# Nanobody substitutions at a helix-and-loop site of a DUF86 protein

A tryptophan on one helix, together with a nearby tyrosine and leucines, forms a hydrophobic patch on the target, a bacterial DUF86 domain-containing protein. A short loop borders this patch on one side, and a charged helical face lies on another. The binder is a nanobody. All structures and binding outcomes described here are computational predictions, and none comes from an experiment.

Target sequence: MTNPSPLPRLTDIVEAIERIYKALGNISTFDDFKTDWQLQWIVERGVEIVSEASRHLSVELKERHPDIPWPKVAGIGNIIRHDYENVSLPIMWRLLEEYLPALEKVCRHELEVEIARRKTQQ

Starting nanobody: QVQLQESGGGLEQAGDSLRLSCAASGLNVLFNDMGWFRQAPGKEREFVAYISGGYGSTYYTNSVKGRFTISRDNAKNTVYLQMNSLKPEDTAVYYCARGLRRGGIVSPEGYDYWGQGTQVTVSS

The predicted pose of the binder on its target:
């Protein structure tokens, strides 16, 4: 049995990350982020989308990319939903700086692979 | 307030190497598309190199591929242009720029903040 196509989930992740960084265009520091509740809401929603979509990626796909902390990515949406106090903000900022760039790169690569695979089947 | 400050330009001989720096403030180079452009006297500003925000995909104009490398140091909030195998035709003022959220990669109109530039002169 083959896994469902990863195309919808990979697309969700890439688009969410793109929107997050677009919203962050004019800030440089955690203090800027910490004092902007509207930006925090945008990032929270984007990270929730990334987290949920990552849960639907296959084990085989995730095993190809062991440097990505998939359990942390999958769990961060739940942490955000249950802790809107100051504890979640540093975690979100670290995600933005350390994890999302690598995750985006992986997801774009896997998206290209899947698009190419579909062309050979069509 | 966004500021971009280029440095590292100078006079080099053909075949030499040089690294330009672009220190940013008021934005985070990790979160933004960044580019290098250059302008020779009497010519239009032309695209040299690009690095995407986030995942860091790069793109180069054909005349510099294999010789120039764009990179960034997120901790220093700085973008670099490593220029190897310099040629006299690389002589120009080099500009660092921040890409617009929707912007194209190779057109100056795709960028909304610019540094003041640093002069690179390559003699034969």
């Amino acid at each position: 049995m083959t896994n469902p196509s990863p195309l919808p989930r990979l697309t969700d992740i890439v688009e969410a990350i793109e929107r997050i960084y677009k919203a962050l265009g004019n800030i440089s520091t955690f203090d800027d982020f910490k004092t902007d509740w509207q930006l925090q809401w945008i990032v929270e929603r984007g990270v929730e989308i990334v987290s949920e979509a990552s849960r639907h990626l296959s084990v085989e796909l995730k095993e190809r990319h062991p440097d990505i902390p998939w359990p942390k990515v999958a769990g961060i949406g739940n942490i955000i939903r249950h802790d809107y106090e100051n504890v979640s903000l540093p975690i979100m900022w670290r995600l933005l700086e350390e994890y999302l760039p690598a995750l985006e790169k992986v997801c774009r690569h896997e998206l290209e692979v899947e698009i190419a695979r579909r062309k050979t089947q069509q | 307030q966004v500021q971009l400050q280029e440095s590292g330009g100078g006079l080099e001989q053909a075949g030499d190497s040089l690294r330009l720096s672009c220190a940013a403030s008021g934005l985070n180079v990790l979160f933004n598309d960044m580019g290098w452009f250059r302008q020779a006297p009497g010519k239009e500003r032309e695209f040299v190199a690009y690095i995407s925000g986030g995942y860091g995909s790069t793109y180069y104009t054909n005349s510099v591929k294999g010789r120039f490398t764009i990179s960034r140091d997120n901790a220093k909030n700085t973008v670099y242009l490593q220029m190897n195998s310099l040629k006299p035709e690389d002589t120009a003022v080099y500009y660092c720029a921040r890409g617009l959220r929707r912007g194209g990669i190779v057109s100056p109109e795709g960028y909304d903040y610019w540094g003041q530039g640093t002069q690179v002169t390559v003699s034969s």

Residues are numbered sequentially along each chain, not by an antibody scheme. In the starting model, the nanobody's CDR1 spans the patch and the loop, CDR2 meets the charged helix, and CDR3 reaches the loop. Each trial modifies the running best, initially the starting nanobody, and is compared with it.

## The hydrophobic patch and its surroundings

Trial 1 changes Phe31 to Glu in CDR1 and Tyr55 to Arg in CDR2. Phe31 rests against the target's Tyr21, Leu24, Trp93 and Leu96, while Tyr55 lies along its Glu104, Lys105 and Arg108. Predicted affinity falls sharply, and no reliable binding mode emerges. A carboxylate is probably a poor replacement for a ring in a hydrophobic patch, and Arg55 may be repelled by Lys105 and Arg108, but the two effects cannot be separated.

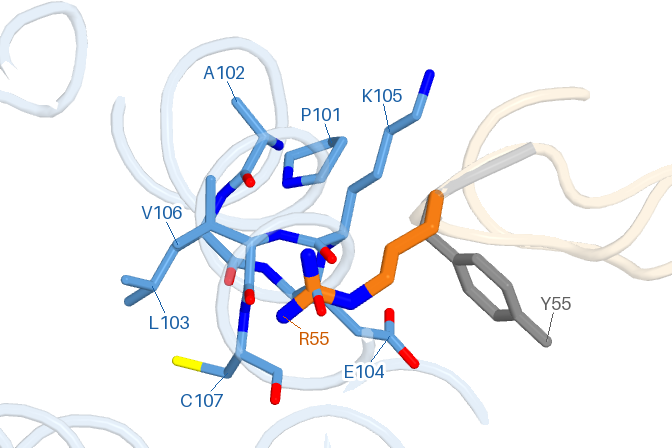
Tyr55 to Arg, overlaid on the earlier pose near target Pro101, Glu104 and Lys105, with the old side chain gray, the new one orange and target residues blue. These views use one predicted model apiece and draw its polar contacts as dashes; the discussion ignores those that don't recur across predictions.

Trial 2 changes Tyr113 to Val in CDR3, at a position with no persistent contact with the target. The variant is predicted to bind more tightly and becomes the running best. Val113 makes no lasting contact either, so the interface does not explain the gain. An indirect effect on the shape of CDR3 is possible.

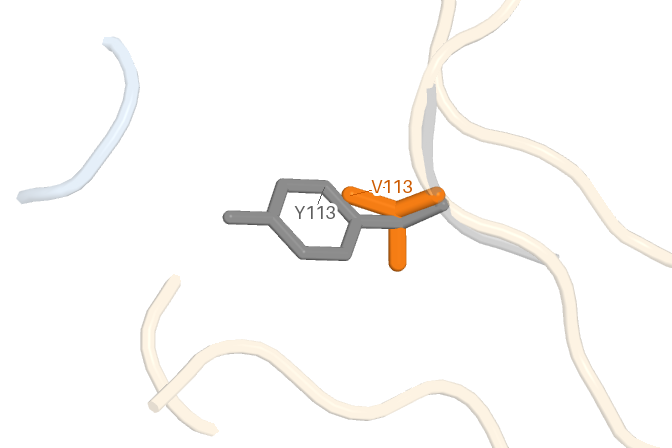
Tyr113 to Val, with no target residue near enough to be drawn.

Trial 3 changes Asn28 to Asp in CDR1. The asparagine sits against Ser28 in the target's loop and hydrogen bonds to its backbone. This substitution is expected to reduce affinity greatly, and the complex cannot be modelled with confidence. Aspartate keeps the shape of asparagine but has no side-chain hydrogen bond donor. It also brings a negative charge near the target's Glu97, which is probably unfavorable.

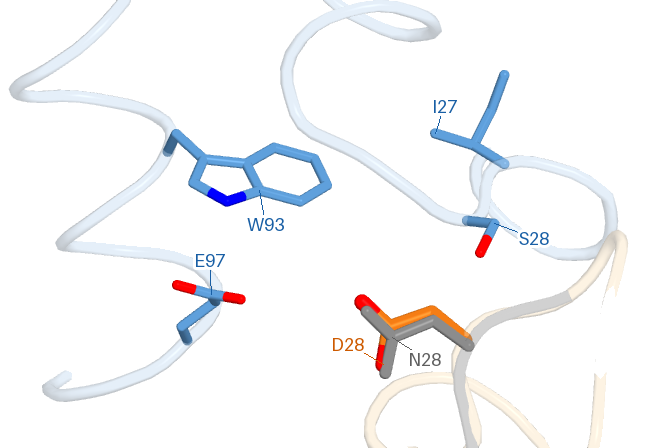
Asn28 to Asp, overlaid on the earlier pose beside target Ile27, Ser28, Trp93 and Glu97.

## Around the target's Tyr21 and Gly25

Trial 4 combines Gly54 to Phe in CDR2 with Arg98 to Ser in CDR3. Gly54 only grazes the target's Tyr21, Pro101 and Glu104, whereas Arg98 hydrogen bonds to the target's Asn26 and the backbone of Gly25. The pair is predicted to impair binding severely, leaving the nanobody's placement uncertain. Serine is probably too short to reach the loop, and a phenyl ring may not fit where glycine sits. Either could account for the loss.

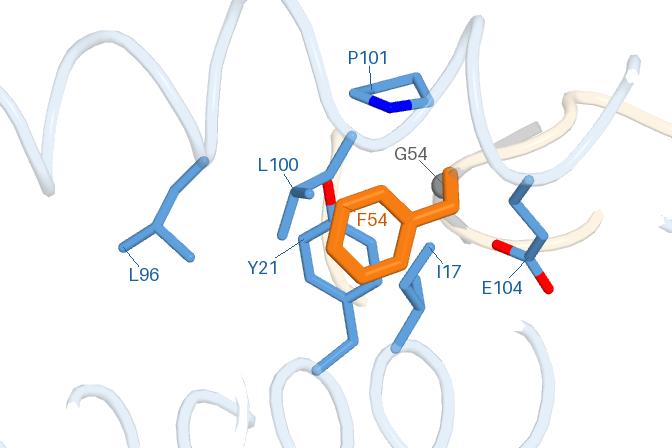
Gly54 to Phe, overlaid on the earlier pose among target Ile17, Tyr21, Pro101 and Glu104.

Trial 5 changes Phe31 to Tyr and Arg102 to Gln. Phe31 occupies the hydrophobic patch, and Arg102 in CDR3 makes only glancing contact with the target's Lys22. Predicted affinity decreases steeply, with no dependable model of the complex. The added hydroxyl may be hard to accommodate among the patch's nonpolar groups, although a contribution from Gln102 cannot be excluded.

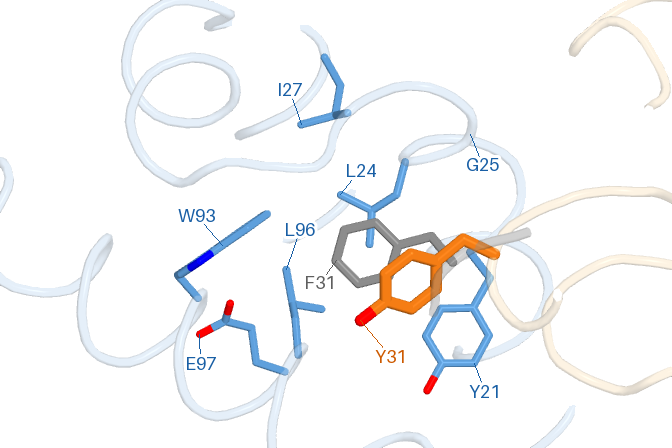
Phe31 to Tyr beside target Tyr21, Leu24, Trp93 and Leu96.

Trial 6 changes only Gly54 to Arg, at the position that skims the target's Tyr21, Pro101 and Glu104. The variant is predicted to bind much more weakly, and its position on the target is unresolved. Here the loss belongs to position 54, even though the target's Glu18 and Glu104 might have offered arginine a partner. The likely explanation is that there is little room for a side chain, or that CDR2 needs a backbone conformation that glycine adopts most easily.

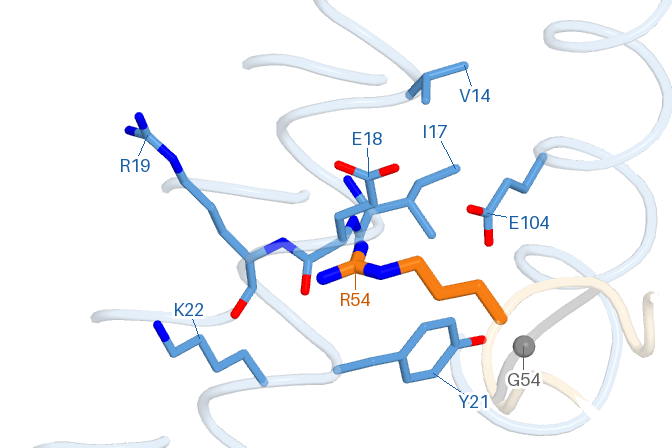
Gly54 to Arg, overlaid on the earlier pose near target Ile17, Glu18, Tyr21 and Glu104.

Trial 7 changes Leu27 to Val in CDR1 and Arg98 to Val in CDR3. Leu27 brushes the target's Gly25, Ile27 and Ser28, and Arg98 hydrogen bonds to the same loop. Predicted affinity falls a long way, and no convincing complex is obtained. A valine side chain cannot supply the hydrogen bonds of arginine, which is a plausible cause. Shortening and branching position 27 may also disturb CDR1.

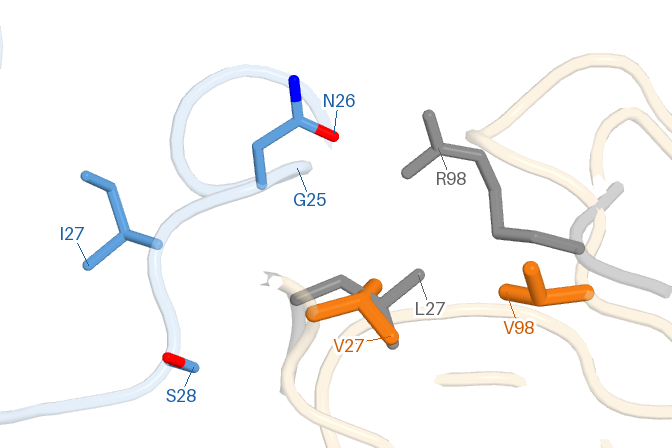
Leu27 to Val and Arg98 to Val beside target Gly25, Asn26, Ile27 and Ser28.

Trial 8 pairs Leu27 to Trp with Phe31 to Tyr, enlarging both the residue that brushes the loop and the one seated in the patch. These substitutions are expected to reduce affinity substantially, and they yield no trustworthy binding mode. The recurrence of Tyr31 from trial 5 strengthens the suspicion that the patch disfavors a hydroxyl. It is not tested alone, however, and tryptophan could independently crowd the loop.

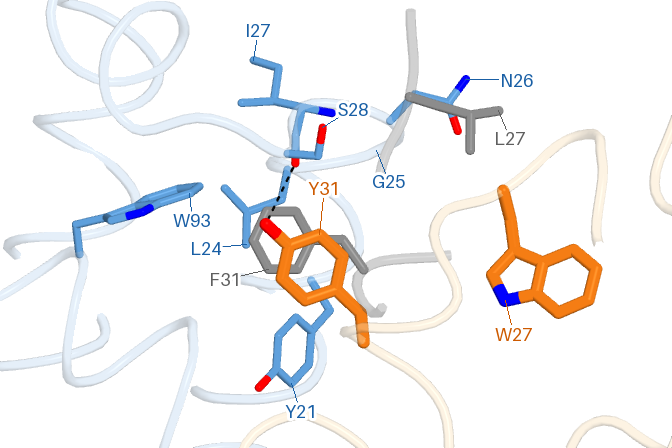
Phe31 to Tyr and Leu27 to Trp near target Tyr21, Leu24, Trp93 and the Gly25 to Ser28 loop.

## The charged helical face

Trial 9 changes Tyr55 to Glu, replacing the ring that lies along the target's Glu104, Lys105 and Arg108. Predicted affinity is essentially unchanged, and the running best keeps Tyr55. Glu55 contacts the same residues and forms a hydrogen bond with Glu104 that involves the backbone, but it also sits close to that residue's negative charge. The new bond and the repulsion may roughly cancel. An aromatic ring appears to be dispensable here.

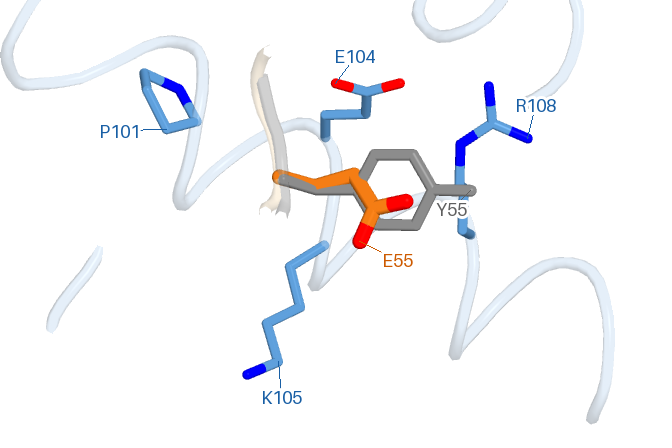
Tyr55 to Glu beside target Pro101, Glu104, Lys105 and Arg108.

Trial 10 changes Gly53 to Ala and Tyr55 to Ser, both in CDR2. Gly53 has no consistent contact with the target, and Tyr55 covers part of the charged face. Predicted affinity rises, and both substitutions enter the running best. Ala53 lightly contacts the target's Tyr21 and Glu104. Ser55 lies against Glu104 and Lys105, gives up Arg108, and gains a backbone-mediated hydrogen bond with Glu104. Serine may secure this bond without the repulsion glutamate brings, while the alanine methyl may fill a small gap. Neither can be given the credit alone.

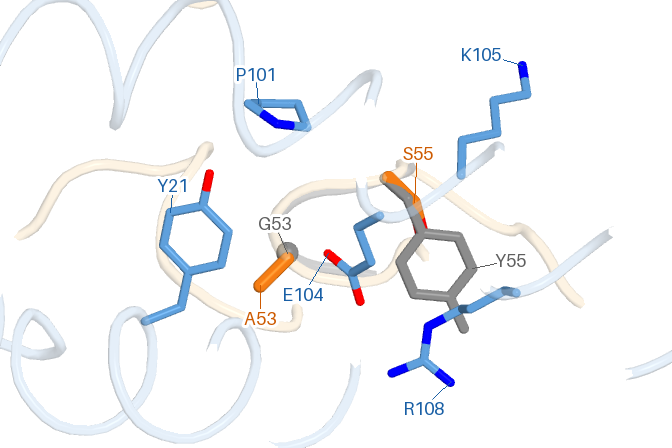
Tyr55 to Ser and Gly53 to Ala near target Tyr21, Pro101, Glu104, Lys105 and Arg108.

## The target loop and the adjoining helices

Trial 11 changes Asn28 to Met and Gly54 to Ser. Asn28 hydrogen bonds to the backbone of the target's Ile27 and Ser28, and Gly54 lies just within reach of Tyr21, Pro101 and Glu104. The variant is predicted to bind far more weakly, with no well-defined pose. Methionine removes a polar side chain without offering a charge in exchange, and even serine may be too much at position 54. Their shares of the loss are unknown.

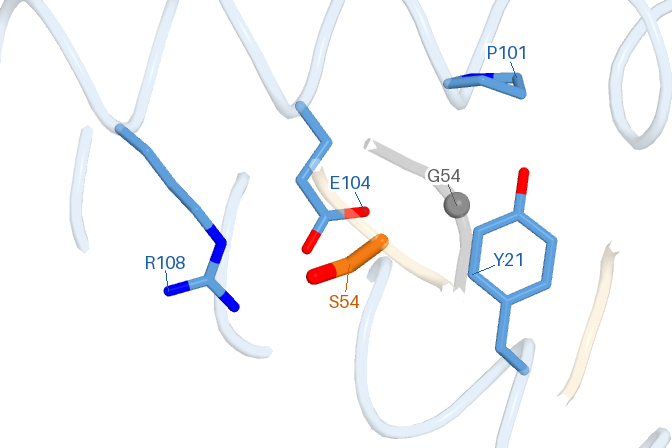
Gly54 to Ser, overlaid on the earlier pose near target Tyr21, Pro101, Glu104 and Arg108.

Trial 12 makes two conservative substitutions, Leu27 to Ile and Arg98 to Lys. Leu27 skirts the target loop, and Arg98 hydrogen bonds to its Gly25 and Asn26. Predicted affinity decreases markedly. Ile27 keeps the light contacts of leucine, whereas Lys98 loses the hydrogen bonds and merely grazes Gly25. This points to position 98 without isolating it. Positive charge seems insufficient there, and the loop probably needs the reach and spread of donors that a guanidinium group provides.

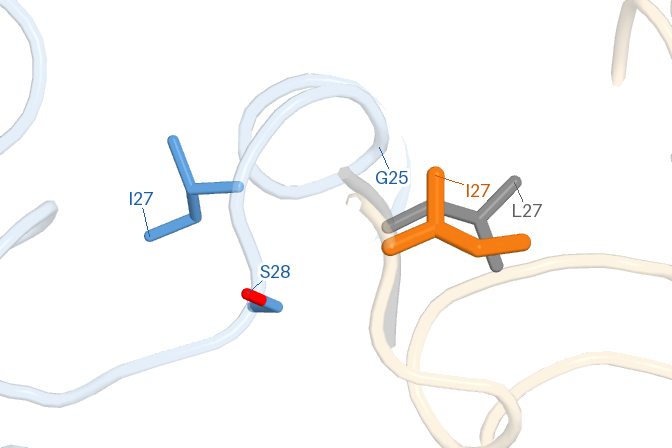
Leu27 to Ile beside target Gly25, Ile27 and Ser28.

Trial 13 combines Leu27 to Asn with Gly54 to Met. Both original residues contact the target only lightly, Leu27 at the loop and Gly54 near Tyr21, Pro101 and Glu104. The combination is predicted to impair binding heavily, and the nanobody has no clear placement. Methionine may meet the same lack of room inferred for arginine in trial 6. A polar residue at position 27 could also remove hydrophobic support within CDR1.

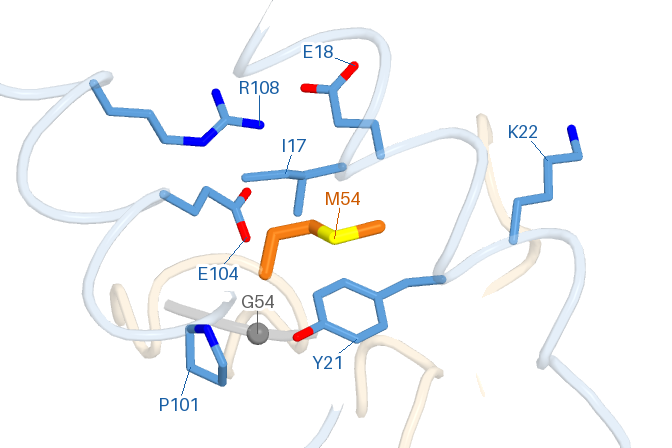
Gly54 to Met, overlaid on the earlier pose among target Ile17, Glu18, Tyr21, Pro101 and Glu104.

Trial 14 changes Asn28 to Lys, replacing the residue that lies against the target's Ser28 and hydrogen bonds to the loop backbone. This substitution is expected to enhance affinity and is carried into the running best. Lys28 gives up those hydrogen bonds but still contacts Ser28, extends along Trp93 and forms a salt bridge with Glu97. Its long chain and terminal positive charge appear to more than repay the lost bonds. This reading also fits the earlier variants, since aspartate has the opposite charge and methionine has length but no charge.

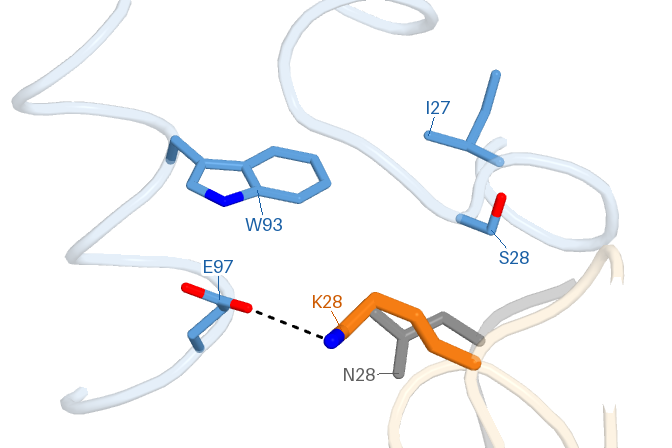
Asn28 to Lys beside target Ile27, Ser28, Trp93 and Glu97.

Trial 15 changes Asn32 to Ser in CDR1 and Ser55 to Thr in CDR2. Asn32 rests on the target's Gly25 and hydrogen bonds to its backbone, while Ser55 contacts Lys105 and hydrogen bonds with Glu104. Predicted affinity falls drastically, and the bound arrangement becomes uncertain. Serine may be too short to reach Gly25. Position 55 accepts the larger tyrosine and glutamate, which makes Asn32 the likelier source, although the branching of threonine could also matter.

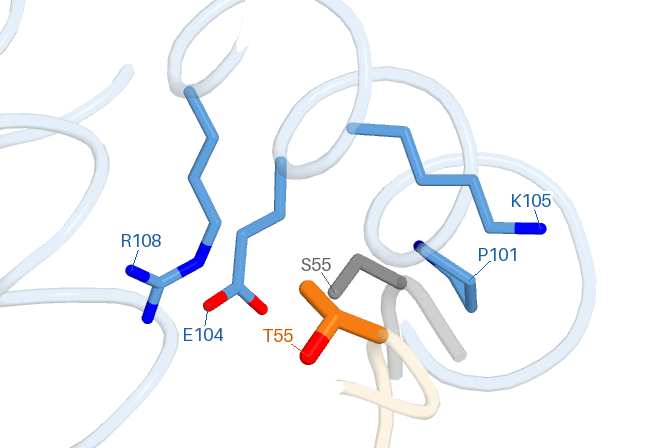
Ser55 to Thr near target Pro101, Glu104, Lys105 and Arg108.

## The interface as a whole

The best design overall is that of trial 14, which carries Asn28 to Lys, Gly53 to Ala, Tyr55 to Ser and Tyr113 to Val. It is predicted to bind far more tightly than the starting nanobody, and its interface is modelled with confidence.

Final nanobody: QVQLQESGGGLEQAGDSLRLSCAASGLKVLFNDMGWFRQAPGKEREFVAYISAGSGSTYYTNSVKGRFTISRDNAKNTVYLQMNSLKPEDTAVYYCARGLRRGGIVSPEGYDVWGQGTQVTVSS

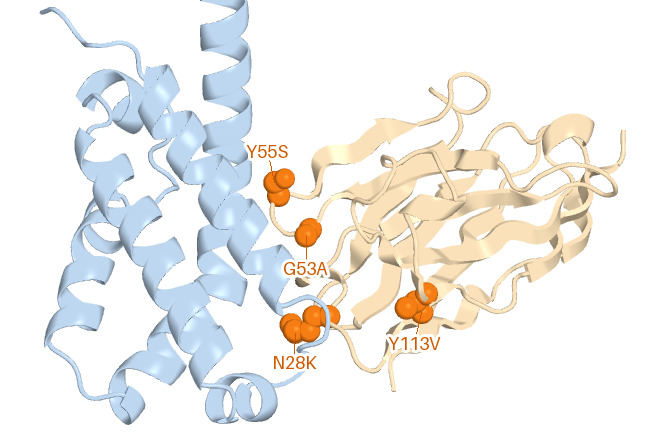
The final complex, with the target pale blue, the nanobody pale orange and the side chains that differ from the start shown as orange spheres.

The predictions favor a nonpolar core in CDR1, with Phe31 against the target's Tyr21, Leu24, Trp93 and Leu96, and Leu30 against its Glu97 and Pro101. Around this core, they favor a long, positive side chain at position 28 to pair with the target's Glu97, and hydrogen bonds from Asn32 and Arg98 to the loop at Gly25 and Asn26. The unsubstituted Arg101 of CDR3 also forms a salt bridge with the target's Glu18 in the final model. In CDR2, small residues are preferred: Ala53 against the target's Tyr21, glycine at 54, and Ser55 beside Glu104 and Lys105. Val113 helps for reasons the contacts do not reveal.

The clearest things to avoid are aspartate at position 28 and arginine at position 54, each of which lowers predicted affinity on its own. Paired substitutions also argue, less directly, against any other side chain at 54, a hydroxyl or charge at 31, a shorter residue at 32, and replacing Leu27 or Arg98, even with a close chemical relative.